Q: The target is a STAS/SEC14 domain-containing protein from Robertkochia, possibly just one domain of it: MIKRIVLDFGTLEFHGNVAIGIINEGIDLTQEQESEIFSFCQQQFGDENFAYISHRINSYSFNPFMHKEVANLQDGLQAYAVVAKTPAQRLSFAIEKLFFKKPCGFFLSMEDALEWSRQHLKTRSNIQAFRRSK

The starting design is a 78-residue minibinder: MEEEEVDELKDRVLDTLERELQREIKAIYKEYKESGASEEEFARAVNKVRKKFEEAADEALKEIEEEAEKRRKKEEER

Modelled complex:
């Protein structure tokens, strides 16, 4: 079952341990709004690891410096993917990469982003299990 | 045939622009950290560079597509 949350600035869907977010057309996304997205992720996943996919089918803006204050601080967030198609979005992602401390990737298709995200979740889970083993 | 070559050229051009963009952003970020400039000044400088590169990318990709169209037209006339 896919859980979907409708916000006044976008939507958030949960596909297993992957959250997929779509921001509405014309939004200038604030730090508070991004924090709200990850608060819903924390509510959904608790202490479990998760990945986030930004599905950029609409035009919106944000300050990439914001990742230092929001996405990077989410302990459960293990991978951040962007699904987008335009050259401008590709260049924007190149900037965003400079401010991420977590694995991040740019993809032309949701299928590739999902596979990449799930692989990173699997790898992280295996590392954590190894650290706990005696 | 020619479509795959056009796509590869576009990709190479975008890769080059990405590297140049990242270099400029890194320089702006280093100066911001060292100078104590405000986050607003930093964001403004980043946005200016971003728009510059978006325009450069649009122009370069348009030129590539125009050249590809000229070649297709020439091949049809043979």
């Amino acid at each position: 079952m896919i859980k979907r949350i409708v916000l006044d600035f976008g939507t958030l869907e949960f596909h297993g341990n992957v959250a997929i977010g779509i921001i509405n057309e014309g939004i200038d996304l604030t730090q508070e709004q991004e924090s709200e997205i990850f608060s819903f992720c924390q509510q959904q996943f608790g202490d479990e690891n998760f990945a986030y996919i930004s599905h950029r089918i609409n035009s919106y803006s944000f300050n990439p410096f914001m990742h230092k204050e929001v996405a990077n601080l989410q302990d459960g967030l293990q991978a951040y993917a962007v699904v987008a198609k335009t050259p401008a979005q590709r260049l924007s992602f190149a900037i965003e990469k400079l401010f991420f401390k977590k694995p991040c990737g740019f993809f032309l298709s949701m299928e590739d982003a999902l596979e990449w995200s799930r692989q990173h979740l699997k790898t992280r889970s295996n590392i954590q299990a190894f650290r706990r083993s005696k | 045939m020619e479509e795959e070559e056009v796509d590869e050229l576009k990709d190479r051009v975008l890769d080059t622009l990405e590297r140049e963009l990242q270099r400029e952003i890194k320089a702006i970020y280093k100066e911001y950290k060292e100078s104590g400039a405000s986050e607003e000044e930093f964001a403004r400088a980043v946005n200016k560079v971003r728009k510059k590169f978006e325009e450069a990318a649009d122009e370069a990709l348009k030129e590539i597509e125009e050249e590809a169209e000229k070649r297709r037209k020439k091949e049809e006339e043979r």

Where do they meet?

A: Two binder helices cover a mostly helical site. The target offers a hydrophobic patch of Phe65, Leu91, Ala94, Ile95, Leu98 and Phe99, flanked by Lys68 and Arg90. All structures and outcomes here are computed, and none has been confirmed by experiment. Each trial edits the reference, meaning the best design so far. Edited residues belong to the binder, and their contact partners to the target.

Q: Trial 1 makes D11Q, Q22N, K26M and F42H. Asp11 forms a salt bridge with Arg90, Gln22 hydrogen-bonds to Ala94's backbone, Lys26 lies against Leu98, and Phe42 against Phe65 and Phe99. Does this raise, lower or preserve predicted binding?

A: It lowers it sharply, leaving no reliable placement. A lost charge, a shorter hydrogen-bond donor and a more polar ring could each contribute.

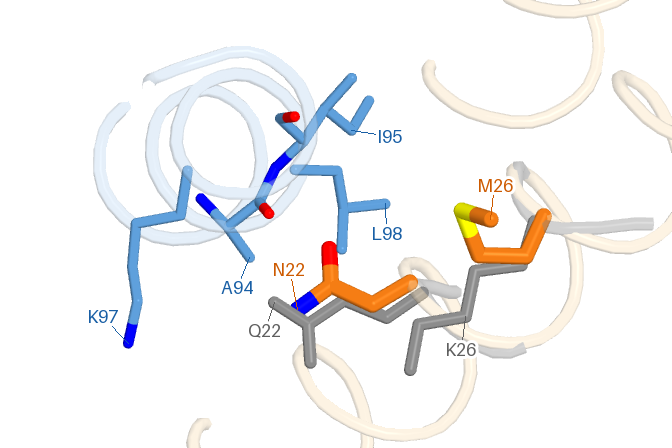
Q22N and K26M overlaid on the reference pose near Ala94 and Leu98, with old side chains gray, new ones orange and target residues blue. These views use one predicted model apiece and draw its polar contacts as dashes; only those that persist from model to model count as bonds in the text.

Q: Trial 2 combines D11Q, Y29V, F42K and A43E. Asp11 pairs with Arg90, Tyr29 and Phe42 cover Phe65 and Phe99, and Ala43 grazes Asn63. Tyr29 also hydrogen-bonds to Lys68. What happens to predicted affinity?

A: It drops steeply, and the pose becomes uncertain. Trading aromatic rings for a small side chain and a charge probably leaves the target's phenylalanines poorly covered.

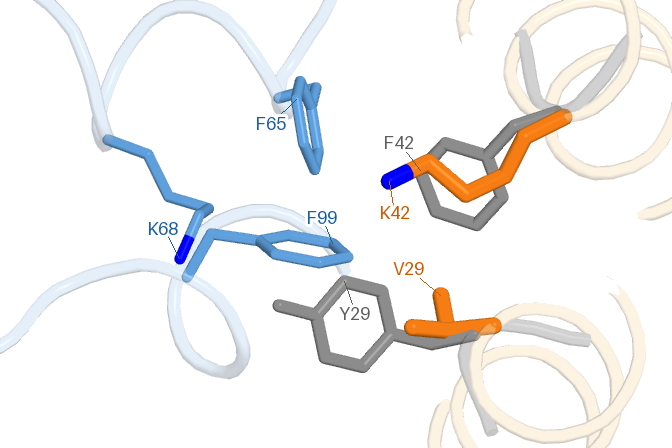
Y29V and F42K overlaid on the reference pose beside Phe65, Lys68 and Phe99.

Q: Trial 3 pairs Q22W with F53I. Gln22 contacts Ala94 and Leu98, while Phe53 brushes Leu91. Is modelled binding preserved, improved or reduced?

A: Greatly reduced, with no dependable pose. Tryptophan may be too bulky to reproduce glutamine's backbone hydrogen bond, though F53I could also matter.

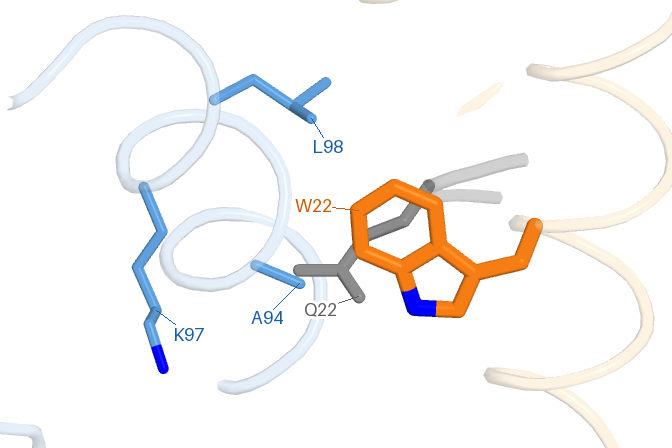
Q22W beside the target's Ala94, Lys97 and Leu98.

Q: Trial 4 makes E18R, L21P, K26R and R50E. Glu18 pairs with Arg90, Leu21 rests on Leu91 and Ile95, Lys26 on Leu98, and Arg50 on Ile95. Does predicted binding rise, fall or hold?

A: It falls heavily, and the binder finds no clear position. Arg18 would repel the target's Arg90, and proline tends to break helices.

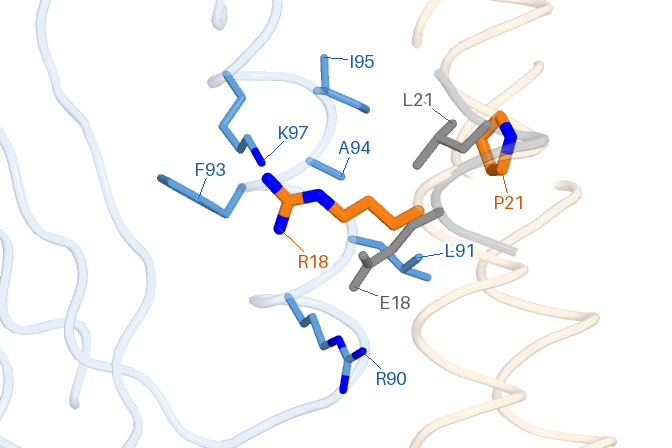
E18R and L21P overlaid on the reference pose near Arg90, Leu91 and Ile95.

Q: Trial 5 brings L14I, D15Y, L21I and R50M. Leu14 and Asp15 contact Arg90, Leu21 meets Leu91 and Ile95, and Arg50 meets Ile95. What does this do to expected affinity?

A: It lowers it greatly, and docking becomes unreliable. Tyrosine cannot keep Asp15's salt bridge, and isoleucine's branching near the backbone may fit less well than leucine.

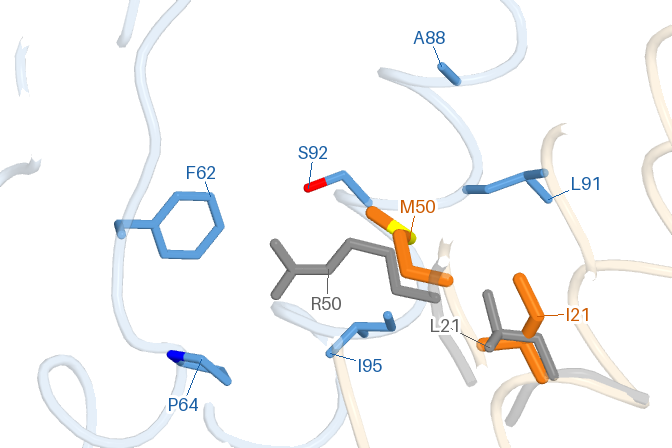
R50M and L21I near the target's Leu91, Ser92 and Ile95.

Q: Trial 6 tries F42Y and R50I. Phe42 sits against Phe65 and Phe99, and Arg50 against Ile95. Is predicted binding preserved, improved or reduced?

A: Much reduced, without a trustworthy pose. The added hydroxyl may suit this hydrophobic spot poorly, or isoleucine may lack arginine's reach.

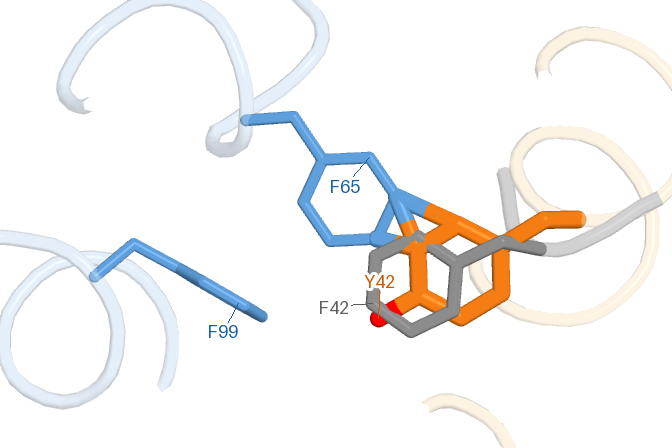
F42Y beside the target's Phe65 and Phe99.

Q: Trial 7 makes L21P, K26L, Y29T and F53D. Leu21 and Phe53 touch Leu91, Lys26 touches Leu98, and Tyr29 reaches Phe65, Lys68 and Phe99. Does this raise, lower or preserve modelled binding?

A: It lowers it severely, leaving the placement unresolved. Besides the proline, likely costs are the loss of Tyr29's ring and a new charge near Leu91.

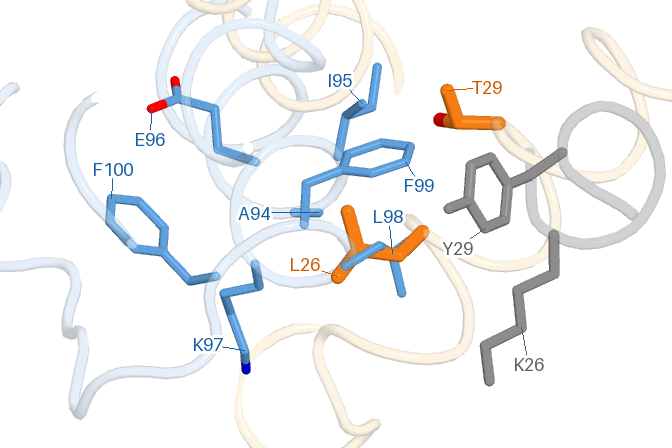
Y29T and K26L overlaid on the reference pose near Leu98 and Phe99.

Q: Trial 8 combines L21R, E39I, F42M and F53W. Leu21 and Phe53 meet Leu91, while Glu39 and Phe42 meet Phe65. Glu39 also lies near the target's like-charged Glu69. What happens to predicted affinity?

A: It plunges, and no convincing pose emerges. Arginine facing Leu91 and Ile95 may outweigh any relief from removing the repulsion.

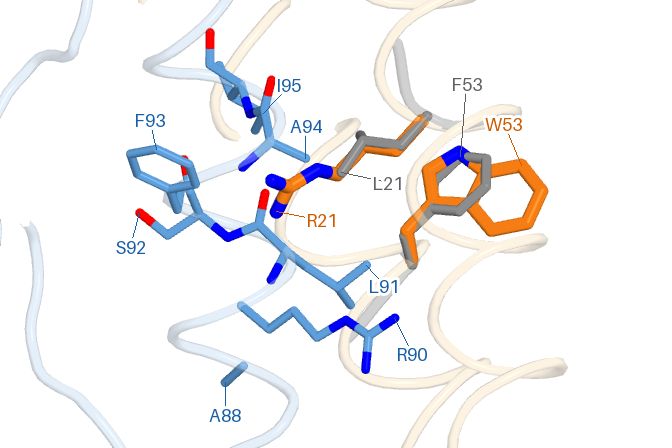
L21R and F53W overlaid on the reference pose near Leu91 and Ile95.

Q: Trial 9 pairs E18Q with F53L. Glu18 lies against Ala94 and forms a salt bridge with Arg90, while Phe53 skims Leu91. Is expected binding preserved, improved or reduced?

A: Strongly reduced, with the pose in doubt. Glutamine keeps glutamate's size without its charge, suggesting the salt bridge matters, but F53L may share the blame.

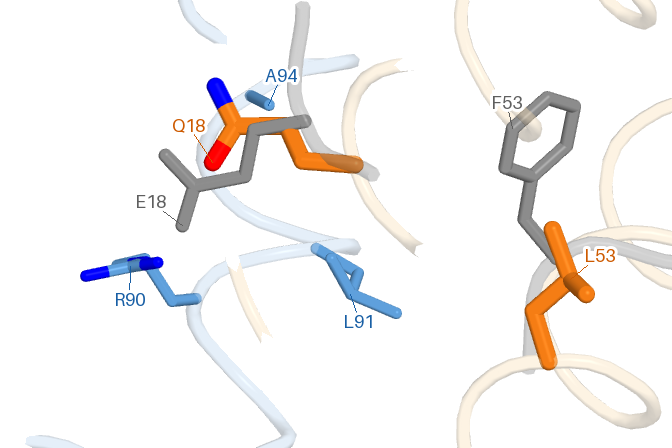
E18Q and F53L near the target's Arg90, Leu91 and Ala94.

Q: Trial 10 makes E18D and A57P. Glu18 contacts Arg90 and Ala94, and Ala57 just reaches Leu91. Does predicted binding rise, fall or hold?

A: It falls a long way, with no settled pose. Aspartate keeps the charge but may be too short, and proline may distort the second helix.

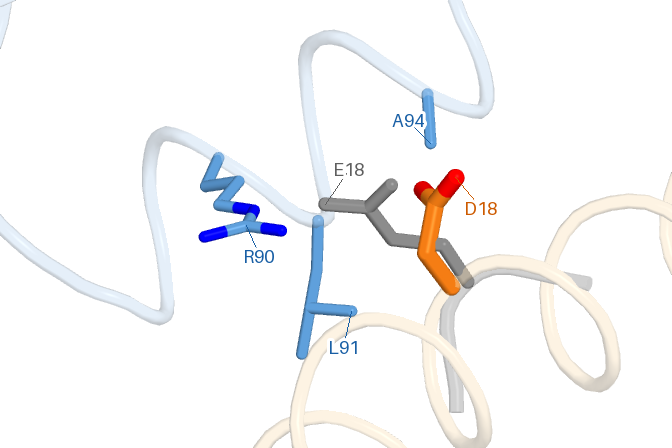
E18D overlaid on the reference pose near Arg90 and Ala94.

Q: Trial 11 tries I25V and A43L. Ile25 rests on Ile95, Leu98 and Phe99, while Ala43 grazes Asn63. What does this do to modelled affinity?

A: It raises it, and this design becomes the reference. Val25 keeps Ile95 and Leu98 but loses Phe99, while Leu43 settles against Asn63. The larger leucine plausibly fills space at the rim, though neither edit is tested alone.

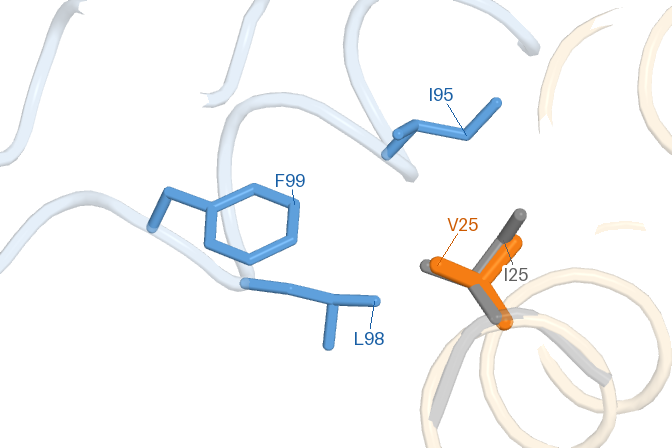
I25V beside the target's Ile95, Leu98 and Phe99.

Q: Trial 12 brings K26F, Y32E, R50G and L61Y. Lys26 touches Leu98, Tyr32 brushes Phe65, Arg50 now spans Ser92 and Ile95, and Leu61 meets Pro87. Is predicted binding preserved, improved or reduced?

A: Greatly reduced. Tyr61 still meets Pro87, but Phe26, Glu32 and Gly50 make no lasting target contact. Lost packing is the likely cause, and glycine may also loosen the helix.

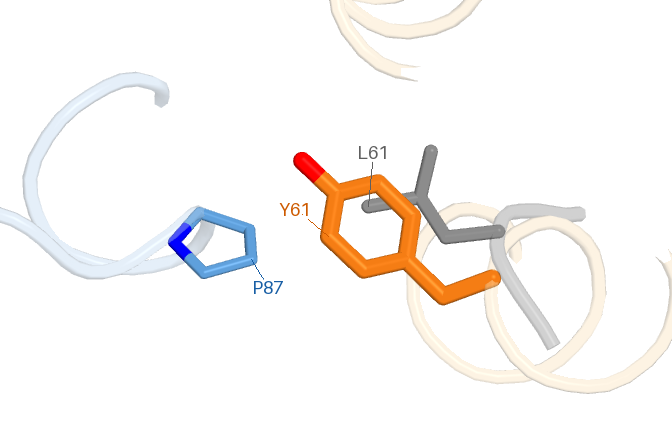
L61Y beside the target's Pro87.

Q: Trial 13 makes F42L, A45K, E54V and E63V. Phe42 covers Phe65 and Phe99, and Glu54 touches Ala88. Binder residues Ala45 and Glu63 have no consistent partner. Does this raise, lower or preserve expected binding?

A: It raises it, and all these edits carry into the new reference. Val54 reaches Leu91 as well as Ala88. Leu42 gives up Phe99 but keeps Phe65, which the binder's Leu43 and Val46 now also touch. Lys45 and Val63 stay off the interface. Closer hydrophobic packing may explain the gain, though no single edit can be credited.

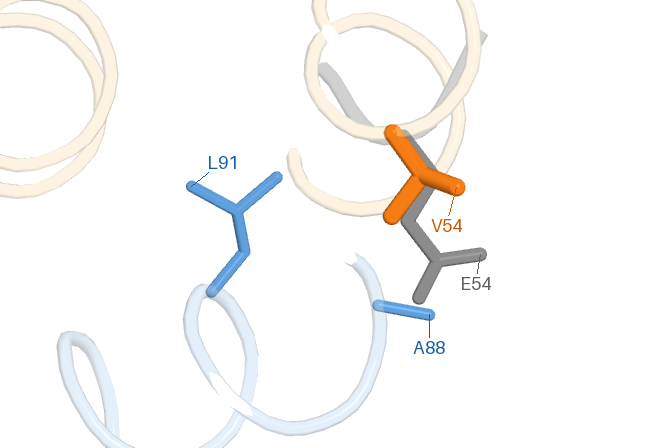
E54V beside the target's Ala88 and Leu91.

Q: Trial 14 combines L17F, L42V, F53V and A57I. Leu42 lies on Phe65, while Leu17, Phe53 and Ala57 lightly touch Leu91. What happens to predicted affinity?

A: It drops sharply. Val53 and Ile57 press against Leu91 and Val42 keeps Phe65, but Phe17 has no stable partner. Elsewhere, binder Glu39 gains Phe65, Leu43 gains Pro64, and Val46 loses Phe65. These contacts do not explain so large a drop.

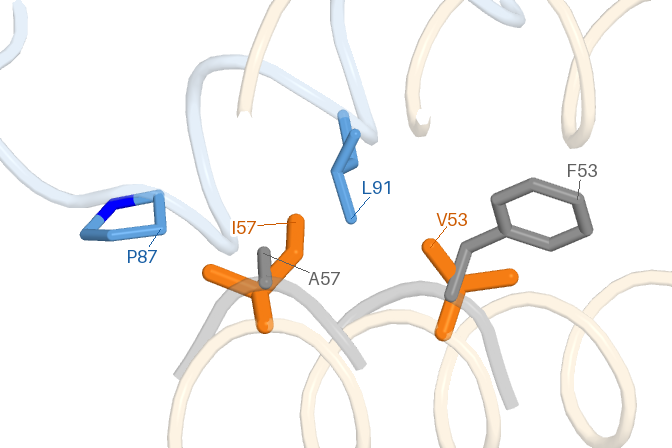
A57I and F53V beside the target's Pro87 and Leu91.

Q: Trial 15 makes L42R, L43F, V46F and D58N. Leu42, Leu43 and Val46 surround Phe65, Val46 also meets Ile95, and Asp58 skims Pro87. Is modelled binding preserved, improved or reduced?

A: Heavily reduced. Arg42 still touches Phe65, but Phe43 shifts to the target's Phe62 and Asn63, and Phe46 only grazes Ile95. Asn58 stays marginal. The bulkier side chains seem to break up the cluster around Phe65.

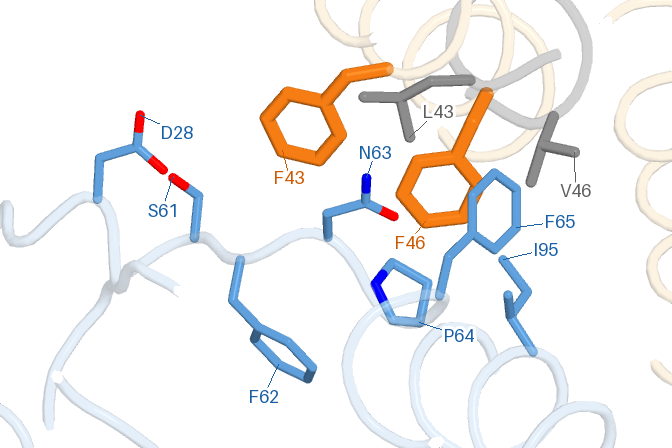
L43F and V46F near the target's Phe62, Asn63, Phe65 and Ile95.

Q: Trial 16 pairs L21Y with Y29Q. Leu21 rests on Leu91 and Ile95, while Tyr29 touches Phe99 and hydrogen-bonds to Lys68. Does predicted binding rise, fall or hold?

A: It falls steeply, with no credible placement. Tyrosine may crowd leucine's space, and glutamine offers Phe99 no ring.

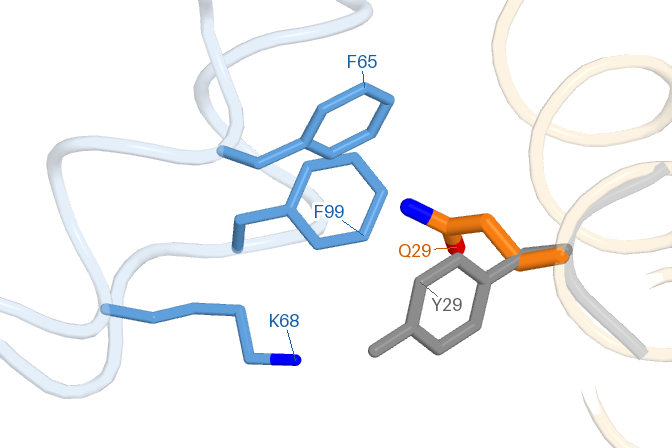
Y29Q overlaid on the reference pose near Phe65, Lys68 and Phe99.

Q: Trial 17 tries L14V and L21P. Leu14 lies along Arg90, and Leu21 against Leu91 and Ile95. What does this do to expected affinity?

A: It lowers it greatly, and the pose is again uncertain. Proline probably disturbs the helix and removes leucine's packing, while valine may fall short of Arg90.

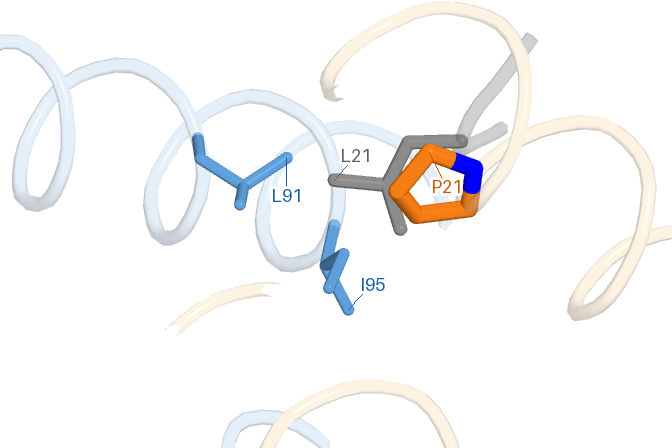
L21P beside the target's Leu91 and Ile95.

Q: Which design is best overall?

A: The one from trial 13, carrying I25V, F42L, A43L, A45K, E54V and E63V. It is predicted to bind far better than the start, with a confidently modelled interface. Its sequence is: MEEEEVDELKDRVLDTLERELQREVKAIYKEYKESGASEEELLRKVNKVRKKFVEAADEALKVIEEEAEKRRKKEEER

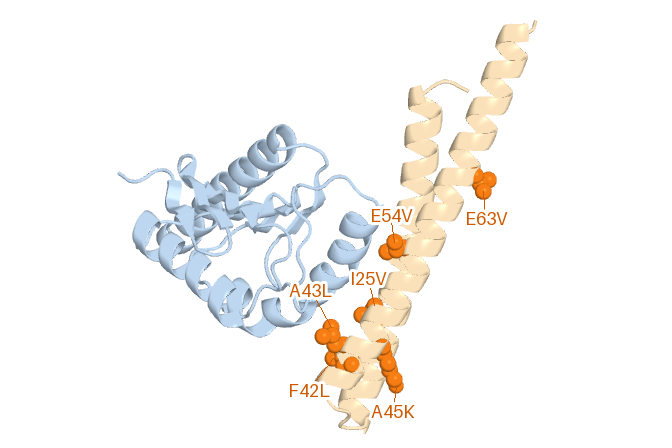
The final complex, with the target pale blue, the binder pale orange and side chains that differ from the start as orange spheres.

Q: What does this target want from a binder?

A: The predictions favor a hydrophobic center with polar anchors at its edges. On the binder's first helix, Asp11, Asp15 and Glu18 supply negative charge to the target's Arg90, with Leu14 alongside. Leu21 covers Leu91 and Ile95, and Val25 covers Ile95, Leu98 and, in the final model, Phe99 again. Gln22 bonds to Ala94's backbone, Lys26 lies along Leu98, and Tyr29 links Lys68 and Phe99.

On the second helix, they favor modest aliphatic side chains: Leu42, Leu43 and Val46 around the target's Phe65, Val54 against Ala88 and Leu91, and Leu61 on Pro87. The long Arg50 spans Ser92 and Ile95.

They disfavor proline or glycine in these helices, loss of the acids facing Arg90, new charges against the hydrophobic patch, and added bulk at binder positions 21, 22 and 46. Every variant replacing Leu21, Tyr29, Arg50 or Phe53 fares much worse, but the edits always come in groups, so each individual preference remains an inference.